# Mutating a minibinder against a PilT domain protein

The starting design is a helical minibinder of 72 residues that rests its first and third helices against a mostly helical face of the target, a PilT protein domain protein from Cyanobacteriota.

Target sequence: MKLVVDTGPFIAIFSRSDSEHENCLRGYQQIISEGDELYTSFPIFCEVHKLLLQRLGDRVARNQLIALEEAVSIVPFELMDIQDAIALVSSIPQWKGTLQDASIVILTRTLNCPVWTLDYRDFSRFNDLEFWTPKIEK

Starting design: MSEEKEEIREQFEEFVRAMGGDPEHPQVKELIEKAVEAMMEVKDDEVERKKVYLKLILIFLLFLEKLEEEEQ

Modelled complex:
């Protein structure tokens, strides 16, 4: 199955002190067992690098960036995608989504697959999106 | 090819260092060699390479966490 991944799960797995670390670890274990193919947008990949650099420093950020590129298909943005992202952020009143968030909406629609995000409230306004979450342990 | 194996080995060694581990630790070295062999088996399949790589980095993360806990 194809799965689009937002910024949160990428950050959480590399920081043991992140409150979502354990939940995201379960998510990646599930992805591996199901044989899911991971995708993200280039804008999200850029945001991930910025956050890793700020939080973990240059050496760690460089290595984790390389590791993510080896494990995840990173989809570049074409001119039409840029125009669609601008339209999303400028046409929806009171939506605080960034261009990076818009890129996830666009990629998810293009691939017609679920999205894994830790920020469901920001994306819940898009009724056509299917959200993926790790299975809950009892 | 030895060059491709060496590139893969170096990549995992740097990953281990970035996570705060020691790639020269005997148990880590053994894991790296197994990882190199696994990657070589899937080197010609882009989709399988990504899946195997994700599995391997997760294994390394869990293993290094266990070693750190045992040293404390």

All structures and binding effects described here are computed, and none has been measured.

On the binder's first helix, F15, A18 and M19 lie against the target's A67, V60 and F14, respectively. On the third, L54, L58 and L61 cover a largely hydrophobic patch that includes the target's I13, Y28, I32 and A71. Polar contacts surround them: the binder's K50 hydrogen-bonds to the backbone of the target's E69, and the binder's E68 forms a salt bridge with the target's R16.

Each step mutates the best design so far, called the template, and is compared with it. Mutations always refer to the binder.

## E68D

What happens if E68D shortens an acid near the end of the third helix? The predicted effect is neutral, and the template stays. Aspartate keeps glutamate's salt bridge with the target's R16, which suggests that either length can reach this flexible partner.

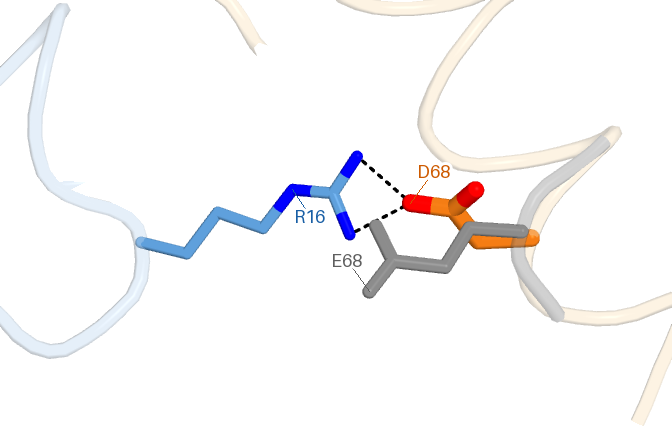
E68D beside the target's R16, with the old side chain in gray, the new one in orange and target residues in blue. Here and below, any dashes link polar atoms that lie close in one sampled model; the text follows the consensus of the predictions, so the two can differ.

## V47H/K50V

How does the third helix take V47H/K50V? The predicted effect is strongly negative, and both are discarded. Histidine leaves the target's E37 to hydrogen-bond with its E70. Valine touches the target's A67 and E70 but cannot make lysine's bond to the backbone. The binder shifts, losing other contacts, including R49's salt bridge to the target's E70. A lost anchor may be responsible, though neither mutation is isolated.

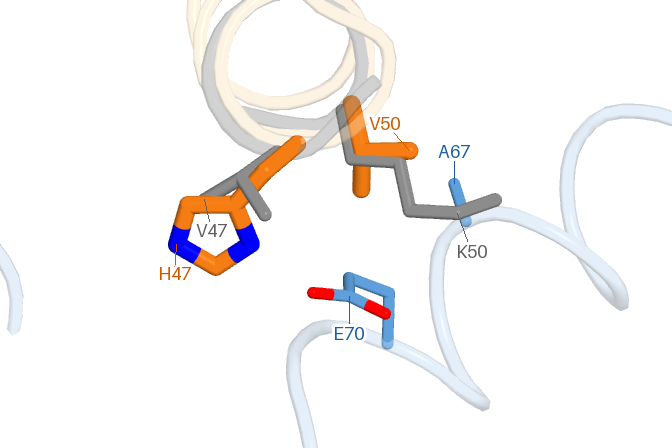
V47H/K50V near the target's A67 and E70, with the old binder laid onto the new pose.

## M19Q/L58A

What does M19Q/L58A do, with a mutation on each contacting helix? Its predicted effect is strongly negative, so the template is unchanged. The binder no longer has a reliably modelled position. M19 had covered the target's F14, and L58 its I13, Y28, Q29 and I32. Making one polar and the other small plausibly removes too much hydrophobic contact.

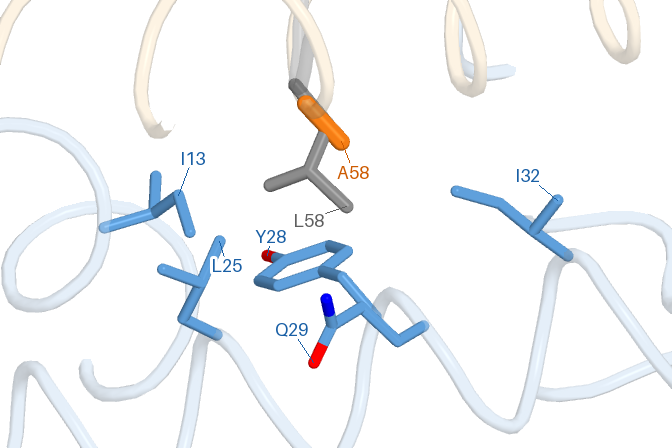
L58A among the target's I13, L25, Y28, Q29 and I32.

## L54T/L62Y

Suppose L54T/L62Y replaces two leucines of the third helix: what follows? A large negative effect is predicted, and the pair is dropped. Again the pose is uncertain. L54 had nestled against the target's Y28, I32 and A71, while L62 only grazed its L25 and Q29. Small, polar threonine may fill the first site poorly, but the bulky tyrosine could also be at fault.

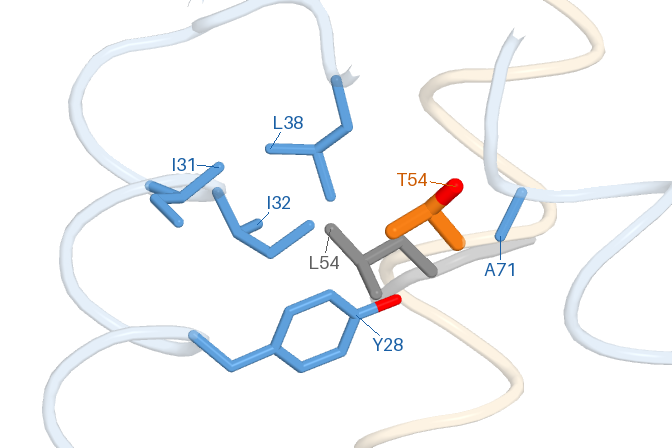
L54T with the target's Y28, I31, I32, L38 and A71.

## R17K

Does R17K, an exchange of positive side chains on the first helix, matter? The predicted effect is negligible, and arginine stays. It lies against the target's R59 despite their like charges, whereas lysine hardly reaches that residue. Any relief from repulsion may be offset by lost packing.

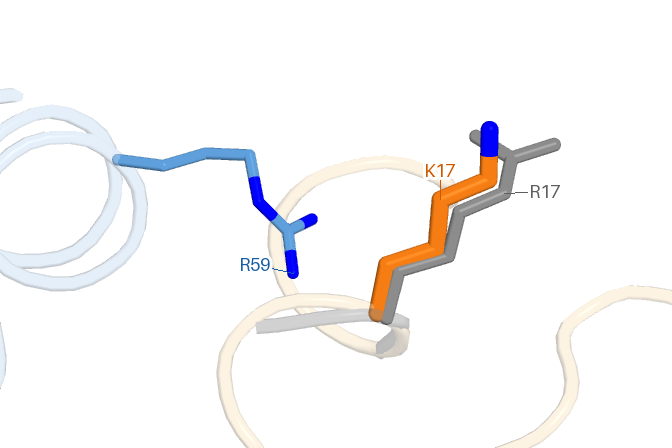
R17K next to the target's R59.

## E65Y

What if E65Y puts a ring late in the third helix? The predicted effect is neutral, leaving the template as it is. Like glutamate, tyrosine leans on the target's R16 and hydrogen-bonds to its H21, and it also packs against that histidine. The negative charge seems dispensable here when these contacts survive.

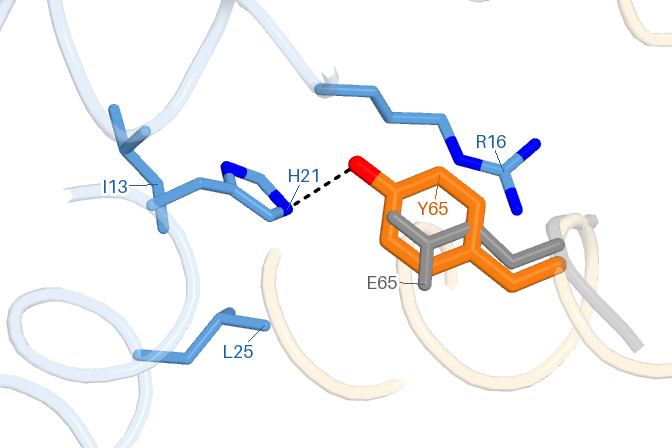
E65Y with the target's I13, R16, H21 and L25.

## E14K/R17N

How does E14K/R17N fare on the first helix? The predicted effect is sharply negative, and neither is kept. The binder's E14 had brushed the target's R59 and N63; lysine brushes only N63. Asparagine at 17 loses arginine's contact with R59. Replacing an acid with a base near that target arginine may be unfavorable, although the two mutations cannot be separated.

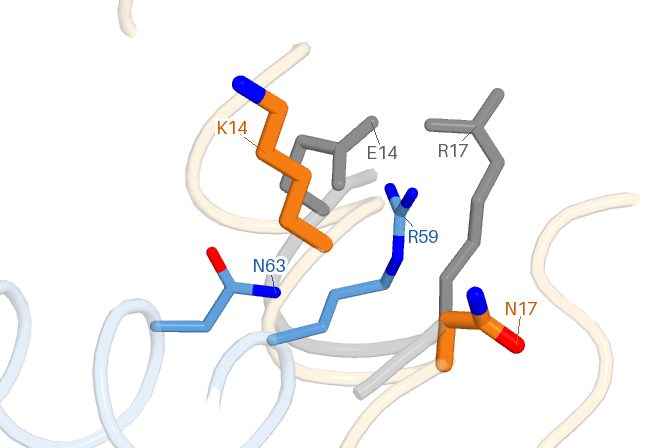
E14K/R17N near the target's R59 and N63.

## L54F/E68R

What comes of L54F/E68R, both on the third helix? The predicted effect is negative, so the template stands. Phenylalanine keeps leucine's partners and also reaches the target's L38. Arginine at 68, however, turns the salt bridge with the target's R16 into a meeting of like charges. Repulsion is a reasonable explanation, but the ring may carry its own cost.

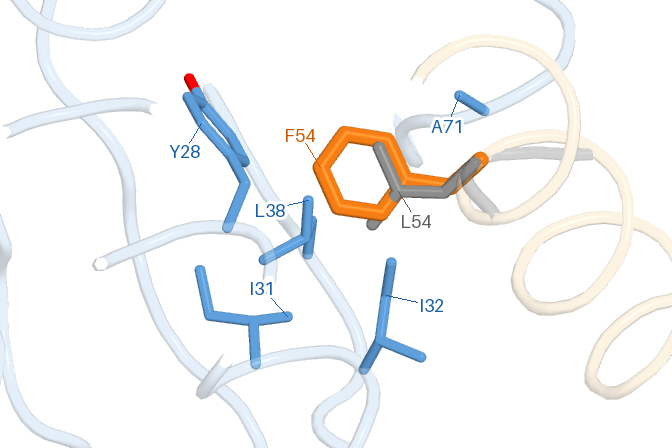
L54F with the target's Y28, I31, I32, L38 and A71.

## K51L/L54F

And what if that ring comes as part of K51L/L54F? Here too the predicted effect is negative, and the pair is set aside. The binder shifts. Leucine at 51 gives up lysine's hydrogen bond to the backbone of the target's G35 and meets its E70 and A71. Phenylalanine trades the target's I32 for its L68. The ring may be too large for the original seat, but it is never tested alone.

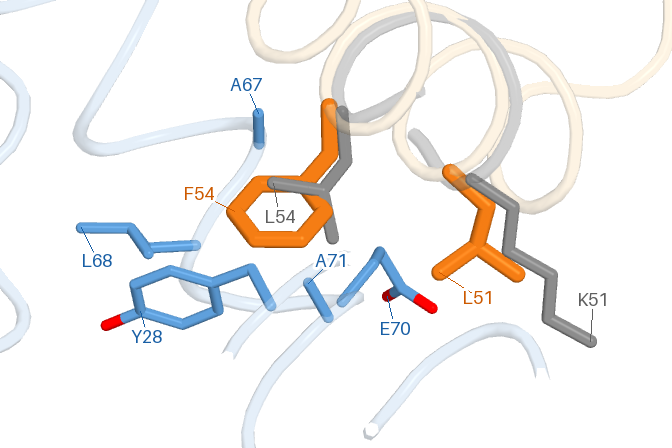
K51L/L54F with the target's Y28, A67, L68, E70 and A71, the old binder laid onto the new pose.

## F15S/A18D

What happens when F15S/A18D makes the first helix more polar? The predicted effect is strongly negative, and both are rejected. Serine loses phenylalanine's contact with the target's A67. Aspartate stays against the target's V60 while gaining a salt bridge to its R59 and a hydrogen bond to its N63. These bonds apparently cannot repay the loss of the ring, the cost of shielding a charge from water, or both.

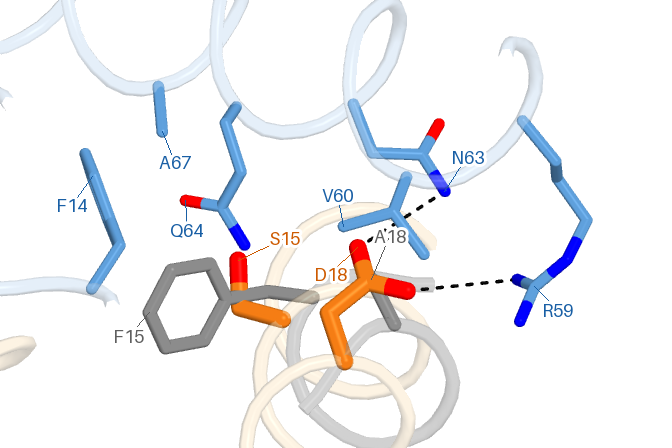
F15S/A18D with the target's F14, R59, V60, N63, Q64 and A67.

## L61I

Can L61I, which only moves a branch in a third-helix side chain, make a difference? The predicted effect is positive, and this design becomes the template. Isoleucine packs against the target's I13 just as leucine did. Elsewhere, the binder's Y53 reaches the target's A71, and the binder's E69 gains a salt bridge to the target's R16. Branching nearer the backbone may let the helix settle better, though the local contact does not explain the gain.

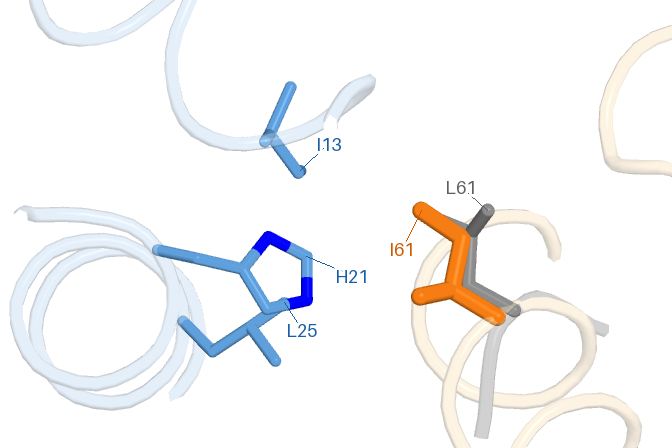
L61I with the target's I13, H21 and L25.

## M19Q

What does M19Q do by itself? Its predicted effect is strongly negative, so methionine stays. Glutamine hydrogen-bonds to the target's Q64 but gives up the packing on its F14. Since the side chains are similar in size, the likely lesson is that this aromatic patch needs a nonpolar partner. This mutation may also account for much of the earlier M19Q/L58A result.

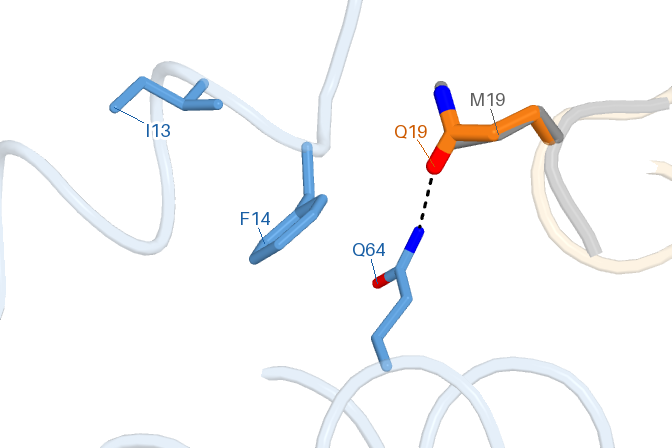
M19Q with the target's I13, F14 and Q64.

## E7R/I61V

What follows when E7R/I61V reverses a charge on the first helix and trims position 61? A positive effect is predicted, and both enter the template. R7 grazes the target's E70, where glutamate had no steady contact. V61 only skims the target's I13, H21 and L25. Meanwhile the binder's E14 gains a salt bridge to the target's R59 and K50 reaches the target's S73, although R49 loses its bridge to the target's E70. The benefit may come from this wider adjustment, and neither mutation can be credited alone.

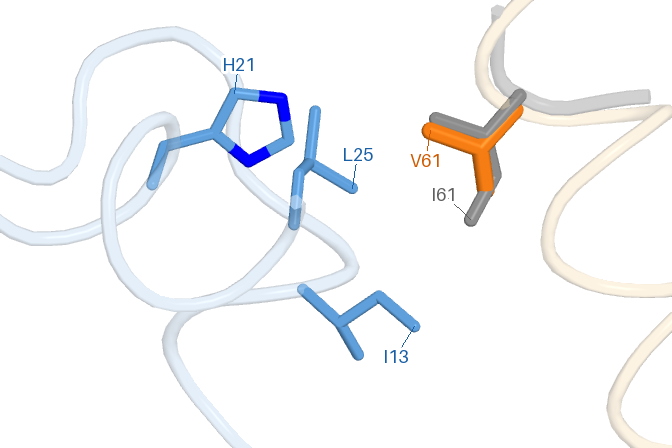
I61V with the target's I13, H21 and L25.

## K50N

Can the shorter, uncharged side chain of K50N stand in for lysine? The predicted effect is strongly negative, and lysine remains. In this template it hydrogen-bonds to the backbone of the target's E69 and V72 and lies along A71, V72 and S73. Asparagine merely brushes the target's E70. This single mutation suggests that reaching those backbone carbonyls, where a target helix ends, matters greatly.

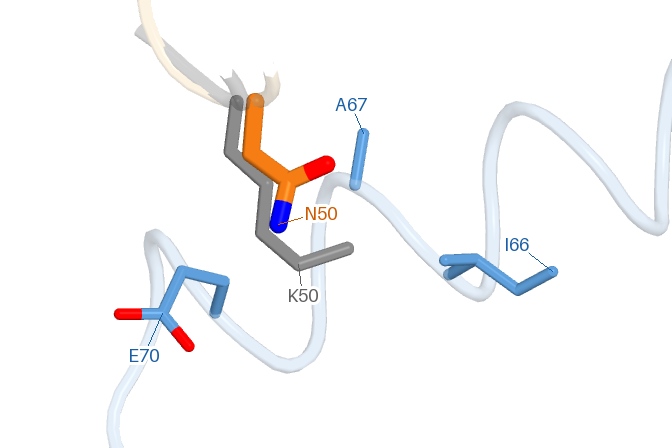
K50N near the target's I66, A67 and E70, with the old binder laid onto the new pose.

## Q11I/L58Y

How does the interface respond to Q11I/L58Y? The predicted effect is strongly negative, and the template holds. On the first helix, Q11 had packed on the target's I66 and E70 and hydrogen-bonded to E70; isoleucine cannot make that bond and scarcely touches the acid. On the third, tyrosine keeps leucine's contacts with the target's Y28, Q29 and I32 and adds L25. From this pair alone, either mutation could be responsible.

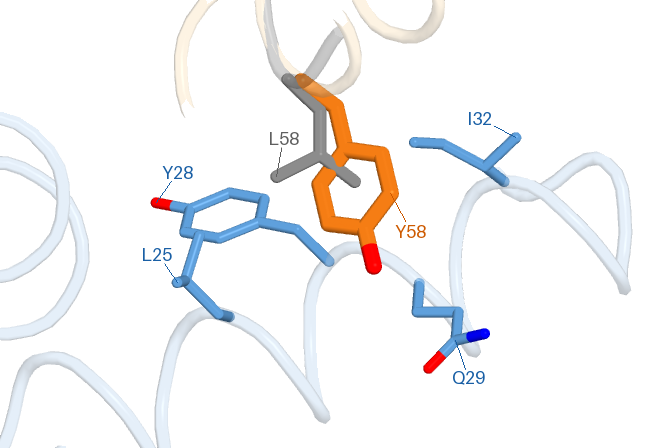
L58Y, made together with Q11I, against the target's L25, Y28, Q29 and I32.

## L58Y

What, then, does L58Y do alone? The predicted effect is neutral, so leucine is retained. Tyrosine makes the same contacts as in the previous step, including the extra one with the target's L25. The site evidently has room for a ring without rewarding it. That points to Q11I, and probably its lost hydrogen bond, as the main cost in the pair.

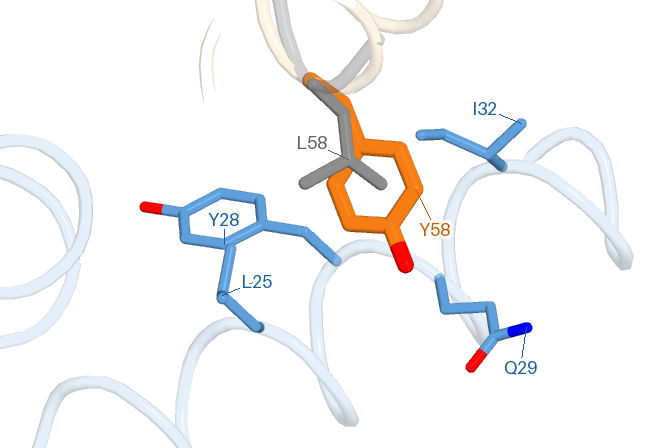
L58Y alone against the target's L25, Y28, Q29 and I32.

## K50R/Y53M

Where does K50R/Y53M take the third helix? In a negative direction, by prediction, so neither is adopted. Arginine preserves lysine's backbone bonds and adds a hydrogen bond to the target's S73. Methionine keeps tyrosine's contacts with the target's A67 and E70 and adds A71. The binder's Q11 slips off the target's I66, but otherwise the contacts offer little explanation.

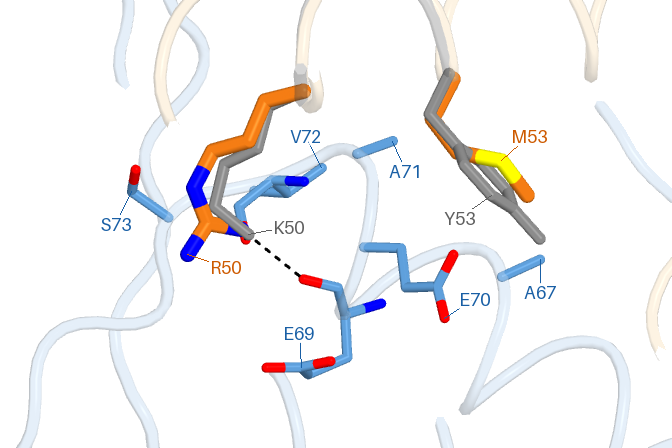
K50R/Y53M with the target's A67, E69, E70, A71, V72 and S73.

## E14N/Y53M

What about the same methionine in E14N/Y53M? The predicted effect is negative, and the template is again unchanged. Asparagine loses glutamate's salt bridge to the target's R59 and only grazes its N63. Methionine again covers the target's A67, E70 and A71, while the binder's Q11 loses its hydrogen bond to E70. The missing bridge may matter, but so may Y53M, which both of these pairs share.

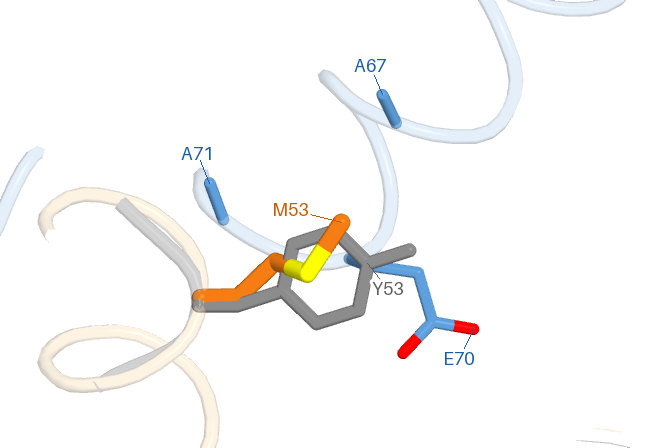
Y53M with the target's A67, E70 and A71.

## K50R/L64V

What does K50R/L64V bring to the third helix? The predicted effect is negative, and both are left out. Arginine again bonds to the backbone of the target's E69 and V72 and to S73. Neither leucine nor valine at 64 steadily touches the target, yet the binder's M19 loses its contact with the target's F14. Valine might disturb the binder's own packing, or arginine might fit less well than its bonds suggest.

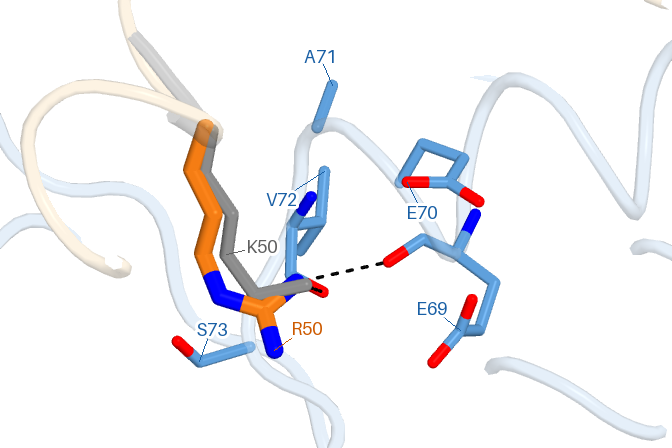
K50R with the target's E69, E70, A71, V72 and S73.

## What the predictions favor

The best design comes from the E7R/I61V step and differs from the start by E7R and L61V. Its predicted binding is much better than the starting design's, and its interface is modelled with confidence.

Final design: MSEEKERIREQFEEFVRAMGGDPEHPQVKELIEKAVEAMMEVKDDEVERKKVYLKLILIFVLFLEKLEEEEQ

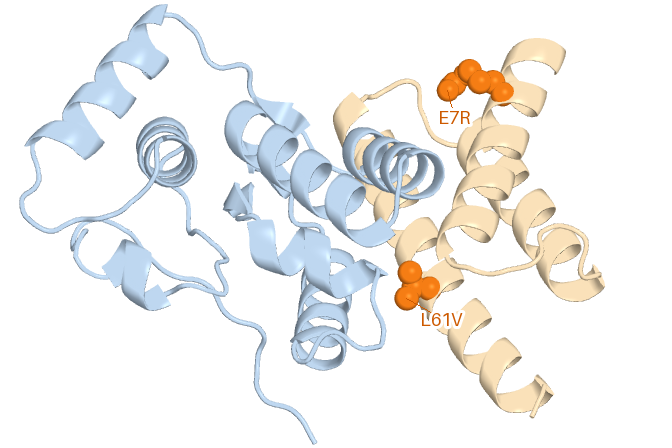
The final complex, with the target in pale blue, the binder in pale orange and the side chains that differ from the start as orange spheres.

The predictions favor a nonpolar center. The binder's M19 and F15 cover the target's F14 and A67, with A18 against its V60. The binder's L54 and L58 cover the patch around the target's Y28 and I32. The evidence is clearest for methionine at 19, while support for F15, A18, Y53 and L54 comes from paired mutations. Position 58 accepts leucine or tyrosine. Position 61 favors branching near the backbone, as isoleucine or, together with R7, valine.

Around that center, the predictions favor precisely placed polar side chains: lysine at 50 to reach the backbone of the target's E69 and V72, and glutamine at 11 to bond with its E70. Less certainly, they favor lysine at 51 for the target's G35 and acids at 14 and 68 facing its R59 and R16. There is latitude in the acid's length at 68, in arginine or lysine at 17, and in glutamate or tyrosine at 65.

By these predictions, a binder should avoid shortening K50, placing positive charges at 14 or 68, and making the central side chains polar, even when doing so adds a hydrogen bond or salt bridge.